# Side-chain swaps in a minibinder against the universal stress protein UspA

A tyrosine, set beside a phenylalanine on a helix, was the most distinctive residue of the target site. The target was a Comamonadaceae protein annotated as universal stress protein UspA and related nucleotide-binding protein, and the binder was a helical minibinder of 94 residues. All structures and binding effects described here came from computation, and none was measured.

Target sequence: MKWLIPVDGSELSIEAVAYALRMAQAGLACELVLVNVQEPATFYELVTLHDAEAIERLAQAAGQDMLAAALERVQAAGLPCSTHVRMGEPVALLLEVLEEEGCEGVIMGSHGRGLIGRTLLGSVSQQMLQHAPVPVTFVKPAPAPEAD

Starting binder sequence: MSEEERKRRVFEAAEIYARLLFRTLVEYFEDMVAEGVDARRIIRLENRGRELARYQDAHAEDYTGEEVRRFLEALIAEAERIYREEKEAHRRRQ

A model of the two together, with the target as the first chain:
């Protein structure tokens, strides 16, 4: 079974990878597709002050840095894995990779880093739920410890 | 000041200083790669800066334009410190 896992450096995206690894340990045959989307600020991509290739090189390096820990964990577990770093609008690019790789499902955090403690579901997660043509599994934050 | 006007001012401040930070990071990254200097700290600062900018944008009502400016100036100063430190370390290994 081939799963797409968006990785944005958040704790929940790492937990999404951990969840997939637990299913593999339980005997489920898995192949993972790890995707980082480097979101441009609009001016960031439209700025003509620097070589477009230099911007792309930094974005690729930044995306690979975001994926590094997750990729290492997946490789240590011995699972087949591919990685993608894309620059642009997250939902459109995640759906493109999902189609290109023939993923049968998505495992992702219920929100990214920017929405911790605000809503149950982030905007990317809501749109993936709405538009992905495959099952989407959300990993939720752990409950807060009980106070004494 | 209207909530819409306040959000616009925070966004404008964030965009101006984020552009300056991005320009600085791209310039340092390219120079360090060209000279074989370890650029990993600059790469991580880029990722951290994007994360924090997204957080501030999502919570714009919690920040003034001055607070956003000071934050981005601190990141630019950190980039300069990393650049200097890594170039110095590289020179010592030559």
């Amino acid at each position: 079974m081939k799963w797409l896992i968006p990785v944005d450096g958040s704790e929940l995206s790492i937990e999404a990878v951990a969840y997939a690894l637990r299913m593999a340990q339980a005997g489920l045959a898995c192949e993972l597709v790890l995707v980082n989307v480097q979101e441009p600020a609009t001016f960031y991509e439209l700025v003509t002050l620097h070589d477009a290739e230099a911007i792309e090189r930094l974005a690729q390096a930044a995306g690979q840095d975001m994926l590094a820990a997750a990729l290492e964990r997946v490789q240590a577990a011995g699972l087949p894995c591919s990685t993608h770093v894309r620059m642009g609008e997250p939902v459109a690019l995640l759906l493109e990779v999902l189609e290109e790789e023939g993923c049968e499902g998505v495992i992702m955090g219920s929100h990214g880093r920017g929405l911790i403690g605000r809503t149950l579901l982030g905007s990317v997660s809501q749109q993936m739920l709405q538009h992905a043509p495959v099952p989407v599994t959300f990993v939720k934050p752990a409950p807060a410890p009980e106070a004494d | 000041m209207s909530e819409e006007e306040r959000k616009r001012r925070v966004f404008e401040a964030a965009e101006i200083y984020a552009r300056l930070l991005f320009r600085t990071l791209v310039e340092y990254f390219e120079d360090m790669v060209a000279e074989g200097v370890d650029a990993r700290r600059i790469i991580r600062l880029e990722n951290r800066g994007r994360e924090l900018a997204r957080y501030q944008d999502a919570h714009a009502e919690d920040y003034t334009g001055e607070e956003v400016r000071r934050f981005l100036e601190a990141l630019i100063a950190e980039a300069e410190r990393i650049y200097r430190e890594e170039k110095e370390a590289h020179r010592r290994r030559q």

Each round applied one or two swaps to the baseline, meaning the best design up to that point, and compared the variant with it.

## 1. Ala58→Glu

Ala58, on binder helix 2, only grazed target Gly114 and Leu115. Swapping it for glutamate left the ranking about the same, and alanine stayed. The binder shifted its pose, and the new carboxylate lay near the like charge of target Glu39, an unpromising pairing that carried no clear cost.

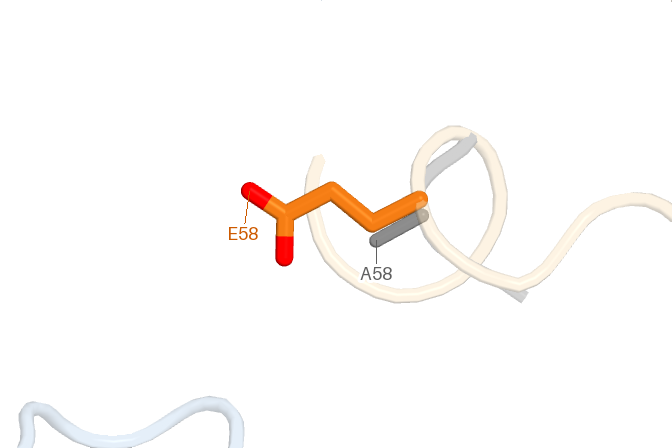
Ala58→Glu, with the old binder laid onto the new pose, the old side chain gray and the new one orange; target residues, blue elsewhere, were too distant to draw. These views use one predicted model apiece and draw its polar contacts as dashes; the text counts only contacts that most of the models share.

## 2. Arg44→Glu

Arg44 on binder helix 2 formed a salt bridge with target Asp65. Reversing its charge was predicted to weaken binding, so the baseline stood. The variant could not be placed reliably on the target, probably because an attraction had become a repulsion between carboxylates.

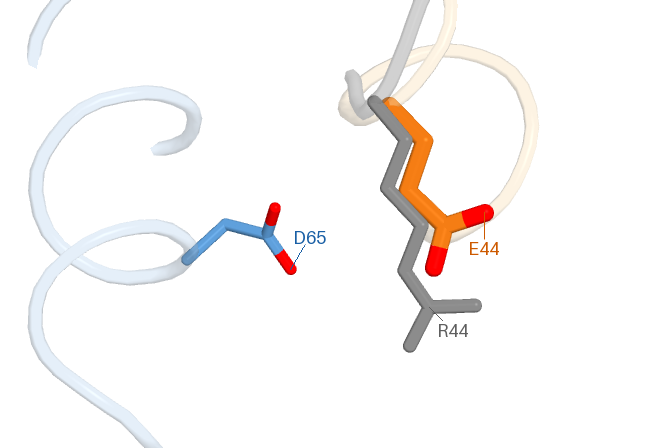
Arg44→Glu beside target Asp65.

## 3. Ile43→Trp

Ile43, also on binder helix 2, rested against target Ala61, Ala62 and Asp65. The tryptophan variant ranked worse and was dropped. Its binding mode was uncertain, but alanines let helices approach closely, and an indole ring may have been too large for that gap.

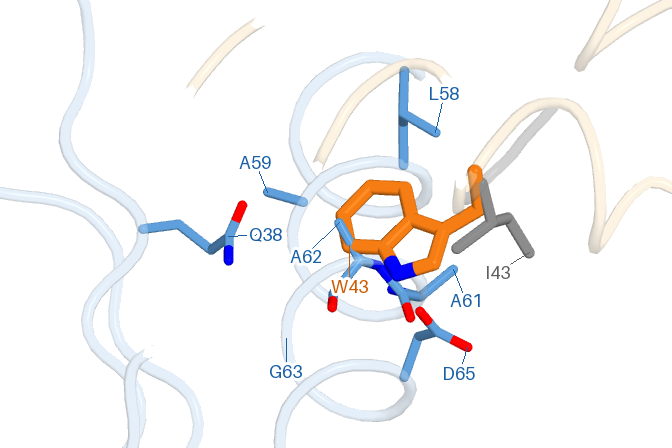
Ile43→Trp laid onto the earlier pose, with target residues including Ala61, Ala62 and Asp65.

## 4. Glu27→Asp

Glu27 on binder helix 1 had no lasting contact with the target. Shortening it to aspartate made little difference to the calculation, and the swap was not kept. Asp27 likewise had no steady partner, which may explain the tolerance. Elsewhere, binder Phe22 picked up a contact with target Val47.

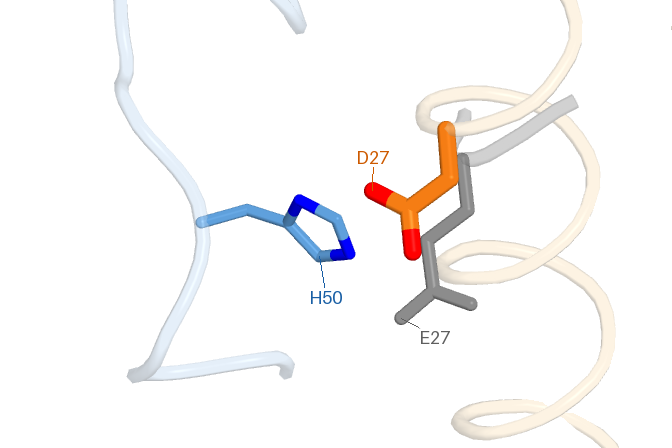
Glu27→Asp with target His50.

## 5. Asn47→Leu

Asn47 on binder helix 2 lay against target Ala62 and Met66, and hydrogen-bonded to the target's Ala62 backbone and to Asp65. Leucine was disfavored by the calculation, leaving the baseline unchanged. No dependable pose emerged. Leucine's forked, nonpolar end may have fitted poorly so close to the target backbone.

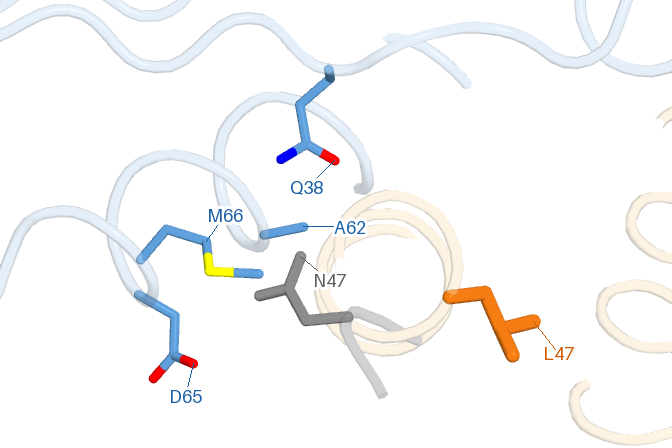
Asn47→Leu laid onto the earlier pose, with target Gln38, Ala62, Asp65 and Met66.

## 6. Glu15→Trp

Glu15 on binder helix 1 had no consistent partner on the target. Tryptophan there was predicted to destabilize the complex and was not adopted. The variant had no well-defined pose, and the contacts did not explain the result.

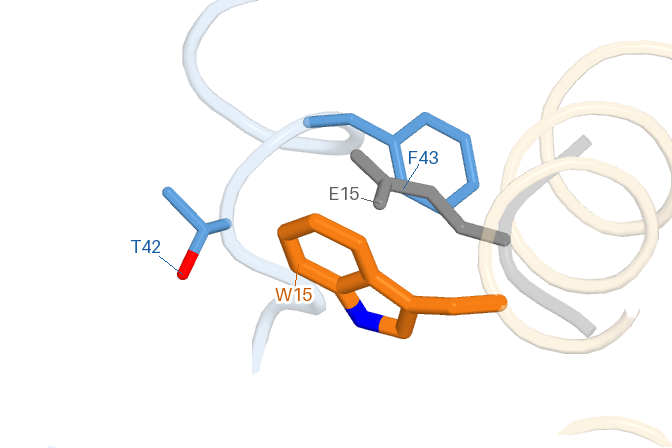
Glu15→Trp laid onto the earlier pose, near target Thr42 and Phe43.

## 7. Phe29→Leu

Phe29 on binder helix 1 covered a helical patch made of target Arg57, Leu58 and Ala61. With leucine in its place the design ranked worse, so phenylalanine remained. The new contacts could not be assigned with confidence. Although still hydrophobic, leucine probably lacked the reach and flat face needed to span the patch.

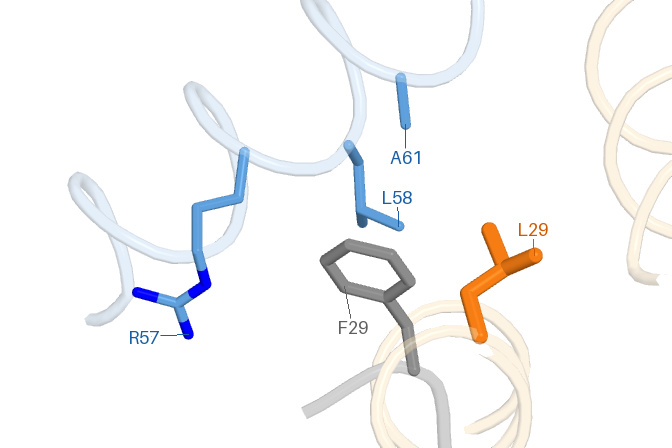
Phe29→Leu with target Arg57, Leu58 and Ala61.

## 8. Asn47→Phe

Phenylalanine replaced binder Asn47, the neighbor of target Ala62, Asp65 and Met66. The swap was predicted to weaken binding and was discarded. The binder's placement became uncertain, perhaps because a rigid ring needed more room than the target helix allowed.

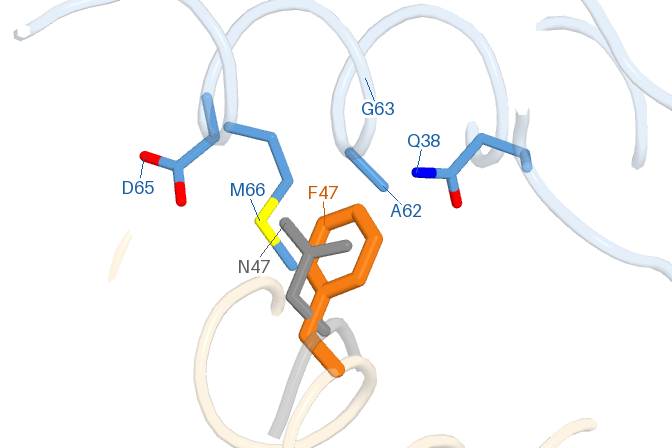
Asn47→Phe laid onto the earlier pose, with target residues including Ala62, Asp65 and Met66.

## 9. Glu46→Tyr

Glu46 on binder helix 2 leaned on target Leu58. Tyrosine was predicted to strengthen binding, and this variant became the baseline. Tyr46 kept the contact with target Leu58 and also reached target Ala62. An aromatic ring likely suited this nonpolar surface better than a carboxylate, which is costly to remove from water.

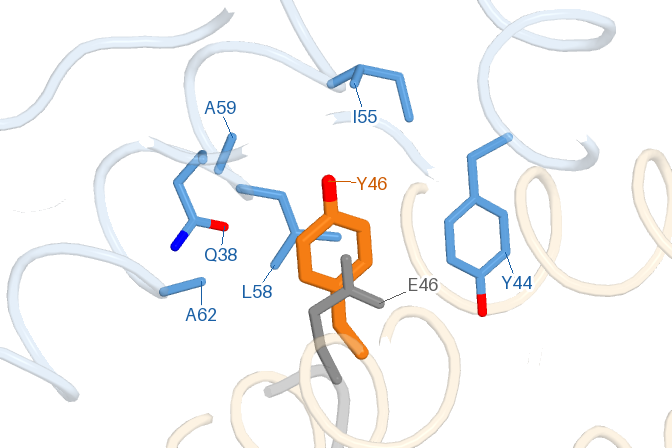
Glu46→Tyr among target residues including Leu58, Ala59 and Ala62.

## 10. Ala14→Asp/Glu30→Pro

Both swaps fell on binder helix 1, where Ala14 had no regular target contact and Glu30 formed a salt bridge with target Arg57. The pair ranked far worse, and neither was kept. No reliable complex was modelled. Proline removed the charge and may have distorted the helix, while aspartate is also a poorer helix former than alanine, so the blame could not be divided.

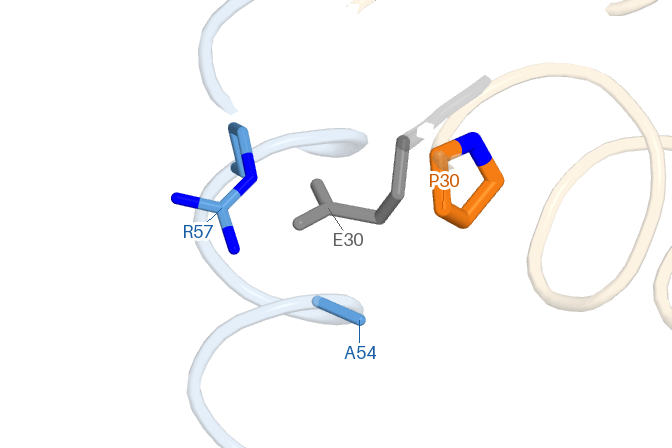
Glu30→Pro with target Ala54 and Arg57.

## 11. Phe29→Glu

Binder Phe29, still lying across target Arg57, Leu58 and Ala61, was changed to glutamate. The calculation strongly disfavored this swap, and the baseline held. The variant found no convincing pose. Any attraction to target Arg57 apparently failed to make up for putting a charge where a ring had covered nonpolar surface.

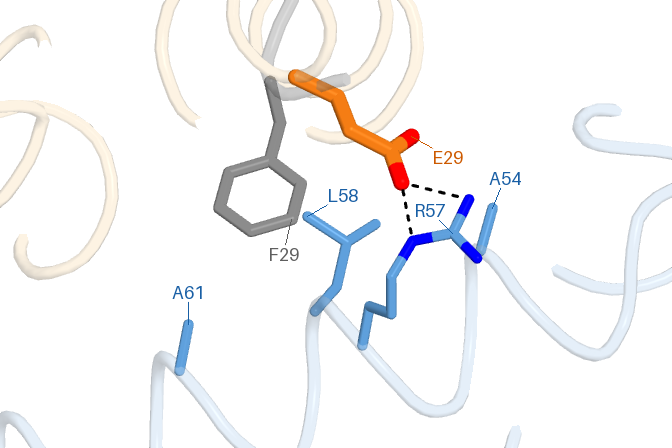
Phe29→Glu with target Ala54, Arg57, Leu58 and Ala61.

## 12. Ala18→Gly

Ala18 on binder helix 1 made only glancing contact with target Val47. Glycine ranked better and was carried forward. Gly18 had no steady target contact, and binder Glu51 lost its salt bridge with target Arg113. These changes did not explain the gain, especially as glycine usually costs helix stability.

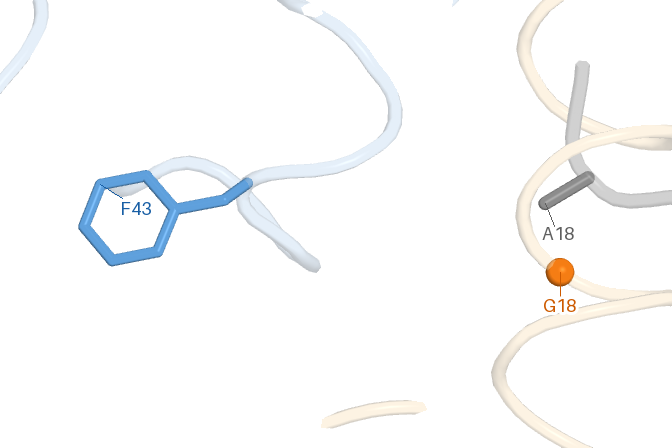
Ala18→Gly near target Phe43.

## 13. Asn47→Thr

In this baseline, binder Asn47 touched target Ala62 and Met66 and hydrogen-bonded to the backbone of that alanine. Threonine was predicted to stabilize the complex and joined the baseline.

Thr47 retained only the contact with target Met66, so the hydrogen bond appeared dispensable. Elsewhere, binder Ala14, Glu15 and Arg44 settled against target Tyr44, Phe43 and Asp65, respectively. Given the results for leucine and phenylalanine in the starting design, compact size and some polarity were plausibly what suited this position, perhaps letting the binder sit closer.

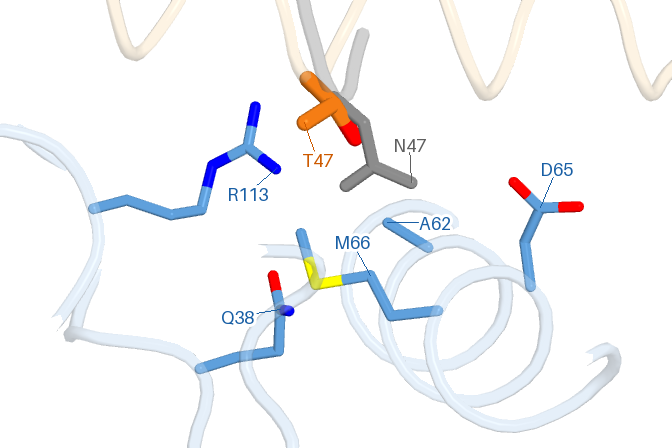
Asn47→Thr with target residues including Ala62, Asp65 and Met66.

## 14. Ala14→Leu/Ala53→Val

Ala14 on binder helix 1 and Ala53 on binder helix 2 both touched target Tyr44. Enlarging them together was favored by the calculation, and both swaps entered the baseline. Leu14 and Val53 met the same tyrosine and probably enclosed its ring more fully with nonpolar surface. Neither was tested alone, so the credit belonged to the pair.

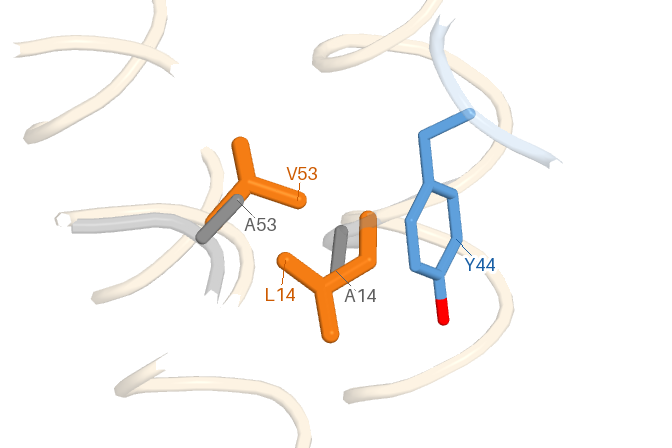
Ala14→Leu/Ala53→Val with target Tyr44.

## 15. Phe29→Leu

The swap from round 7 was applied to the newer baseline, in which binder Phe29 still contacted target Arg57, Leu58 and Ala61. It was predicted to weaken binding greatly and was rejected. Leu29 reached only target Leu58. Binder Val26 traded target Ile55 for Leu49, and binder Tyr46 lost touch with target Ala59. This suggested that the ring both covered its own patch and held neighboring contacts in register.

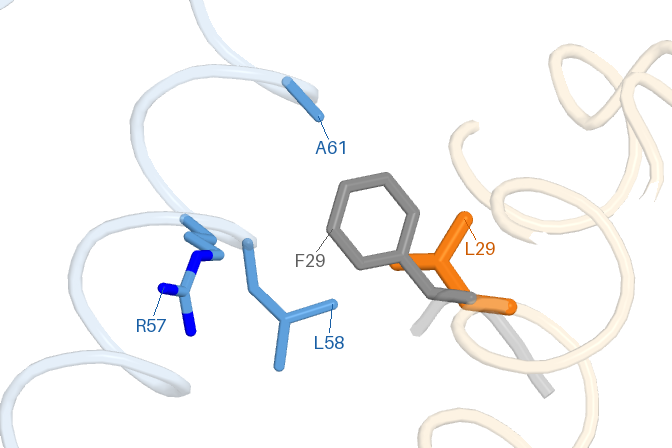
Phe29→Leu beside target Arg57, Leu58 and Ala61.

## 16. Glu15→Ile/Phe29→Asp

Binder Glu15 by now lay against target Phe43 and Tyr44, while binder Phe29 spanned target Arg57, Leu58 and Ala61. The double swap ranked far worse, and the baseline was retained. Its pose was too uncertain to give contacts. A short, charged residue at binder position 29 was a likely cause, in line with the other replacements there, but the effect of Ile15 was not isolated.

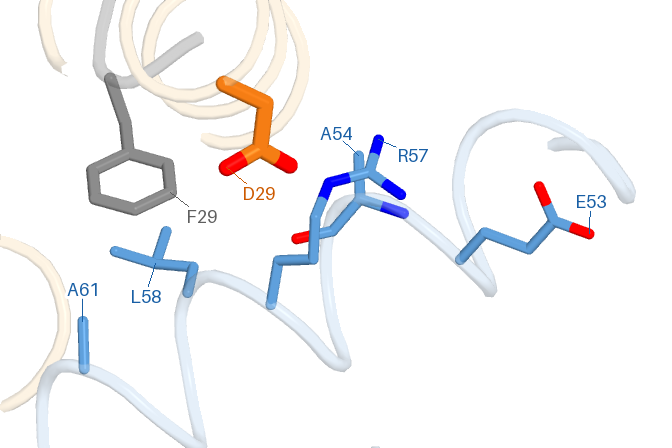
Phe29→Asp laid onto the earlier pose, with target residues including Arg57, Leu58 and Ala61.

## 17. Arg19→Gln/Arg40→Lys

Arg19 on binder helix 1 ran alongside target Phe43, Tyr44 and Val47, and Arg40 on binder helix 2 brushed target Asp65. Predicted binding was essentially unchanged, and both arginines stayed. Gln19 still met target Tyr44 and Val47 but not Phe43, while Lys40 remained at the fringe of target Asp65. The swaps seemed to preserve most of what the arginines had supplied.

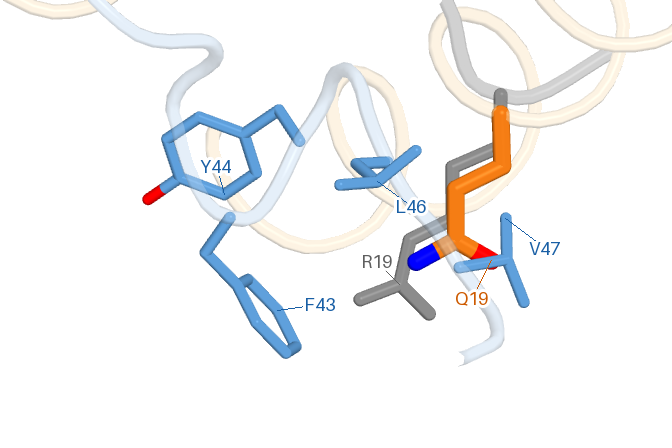
Arg19→Gln with target Phe43, Tyr44, Leu46 and Val47.

## 18. Phe11→Ile

Phe11 on binder helix 1 made marginal contact with target Tyr44. Isoleucine ranked about level with the baseline and was not carried forward. Ile11 sat more firmly against that tyrosine, and binder Arg19 gained a backbone-to-backbone hydrogen bond with it. Binder Tyr46, however, lost its hydrogen bond to target Glu45, so gains and losses may have cancelled.

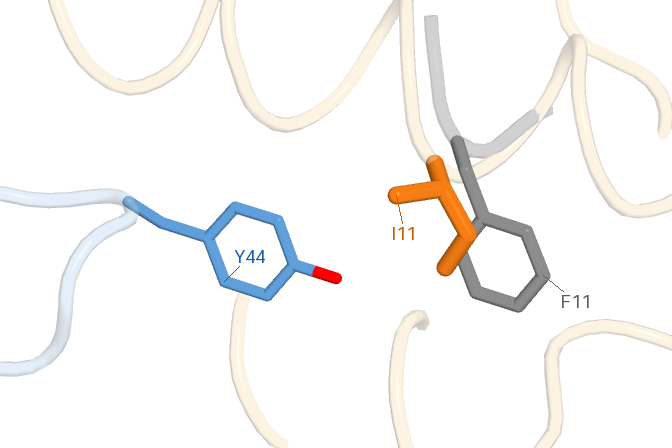
Phe11→Ile with target Tyr44.

## The best design and what the predictions favored

The best design was the baseline set in round 14. It carried Ala14→Leu/Ala18→Gly/Glu46→Tyr/Asn47→Thr/Ala53→Val, ranked far better than the start and had a confidently predicted interface.

Final binder sequence: MSEEERKRRVFEALEIYGRLLFRTLVEYFEDMVAEGVDARRIIRLYTRGRELVRYQDAHAEDYTGEEVRRFLEALIAEAERIYREEKEAHRRRQ

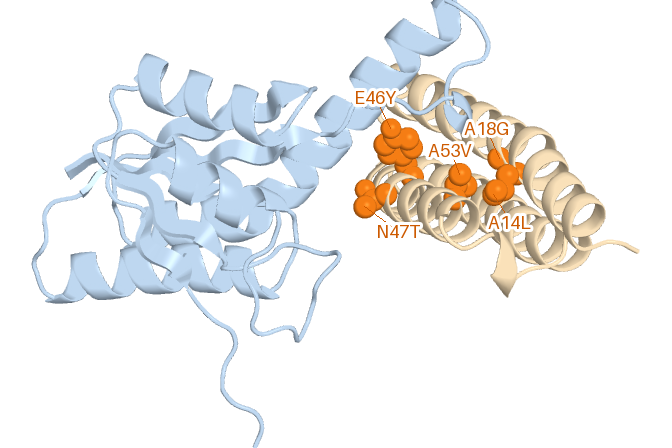
The whole final complex, with the target pale blue, the binder pale orange and the side chains that differed from the start as orange spheres.

The predictions favored a binder that covered two largely nonpolar areas. One centered on target Tyr44, which was surrounded by binder Leu14, Glu15, Arg19, Phe22 and Val53 and hydrogen-bonded to binder Asp57. Leucine and valine at binder positions 14 and 53 were jointly preferred to alanines, and glycine was preferred at position 18 for reasons that remained unclear.

The other area was the target's helical face from Ile55 to Met66, met by binder Val26, Phe29, Ile43, Tyr46 and Thr47. Here the calculation favored aromatic rings at binder positions 29 and 46, isoleucine over tryptophan at 43 and a compact threonine at 47.

Salt bridges completed the modelled interface. Binder Glu30, Arg44, Arg50, Glu51 and Arg54 paired with target Arg57, Asp65, Glu45, Arg113 and Glu39, respectively, the Glu51 bridge having returned after round 12. Of these binder residues only Arg44 was swapped alone, and its positive charge was preferred to a negative one.

The binder changes to avoid, by these predictions, were a smaller or acidic residue in place of Phe29, tryptophan at 15 or 43, leucine or phenylalanine at 47, charge reversal at 44, and aspartate at 14 combined with proline at 30.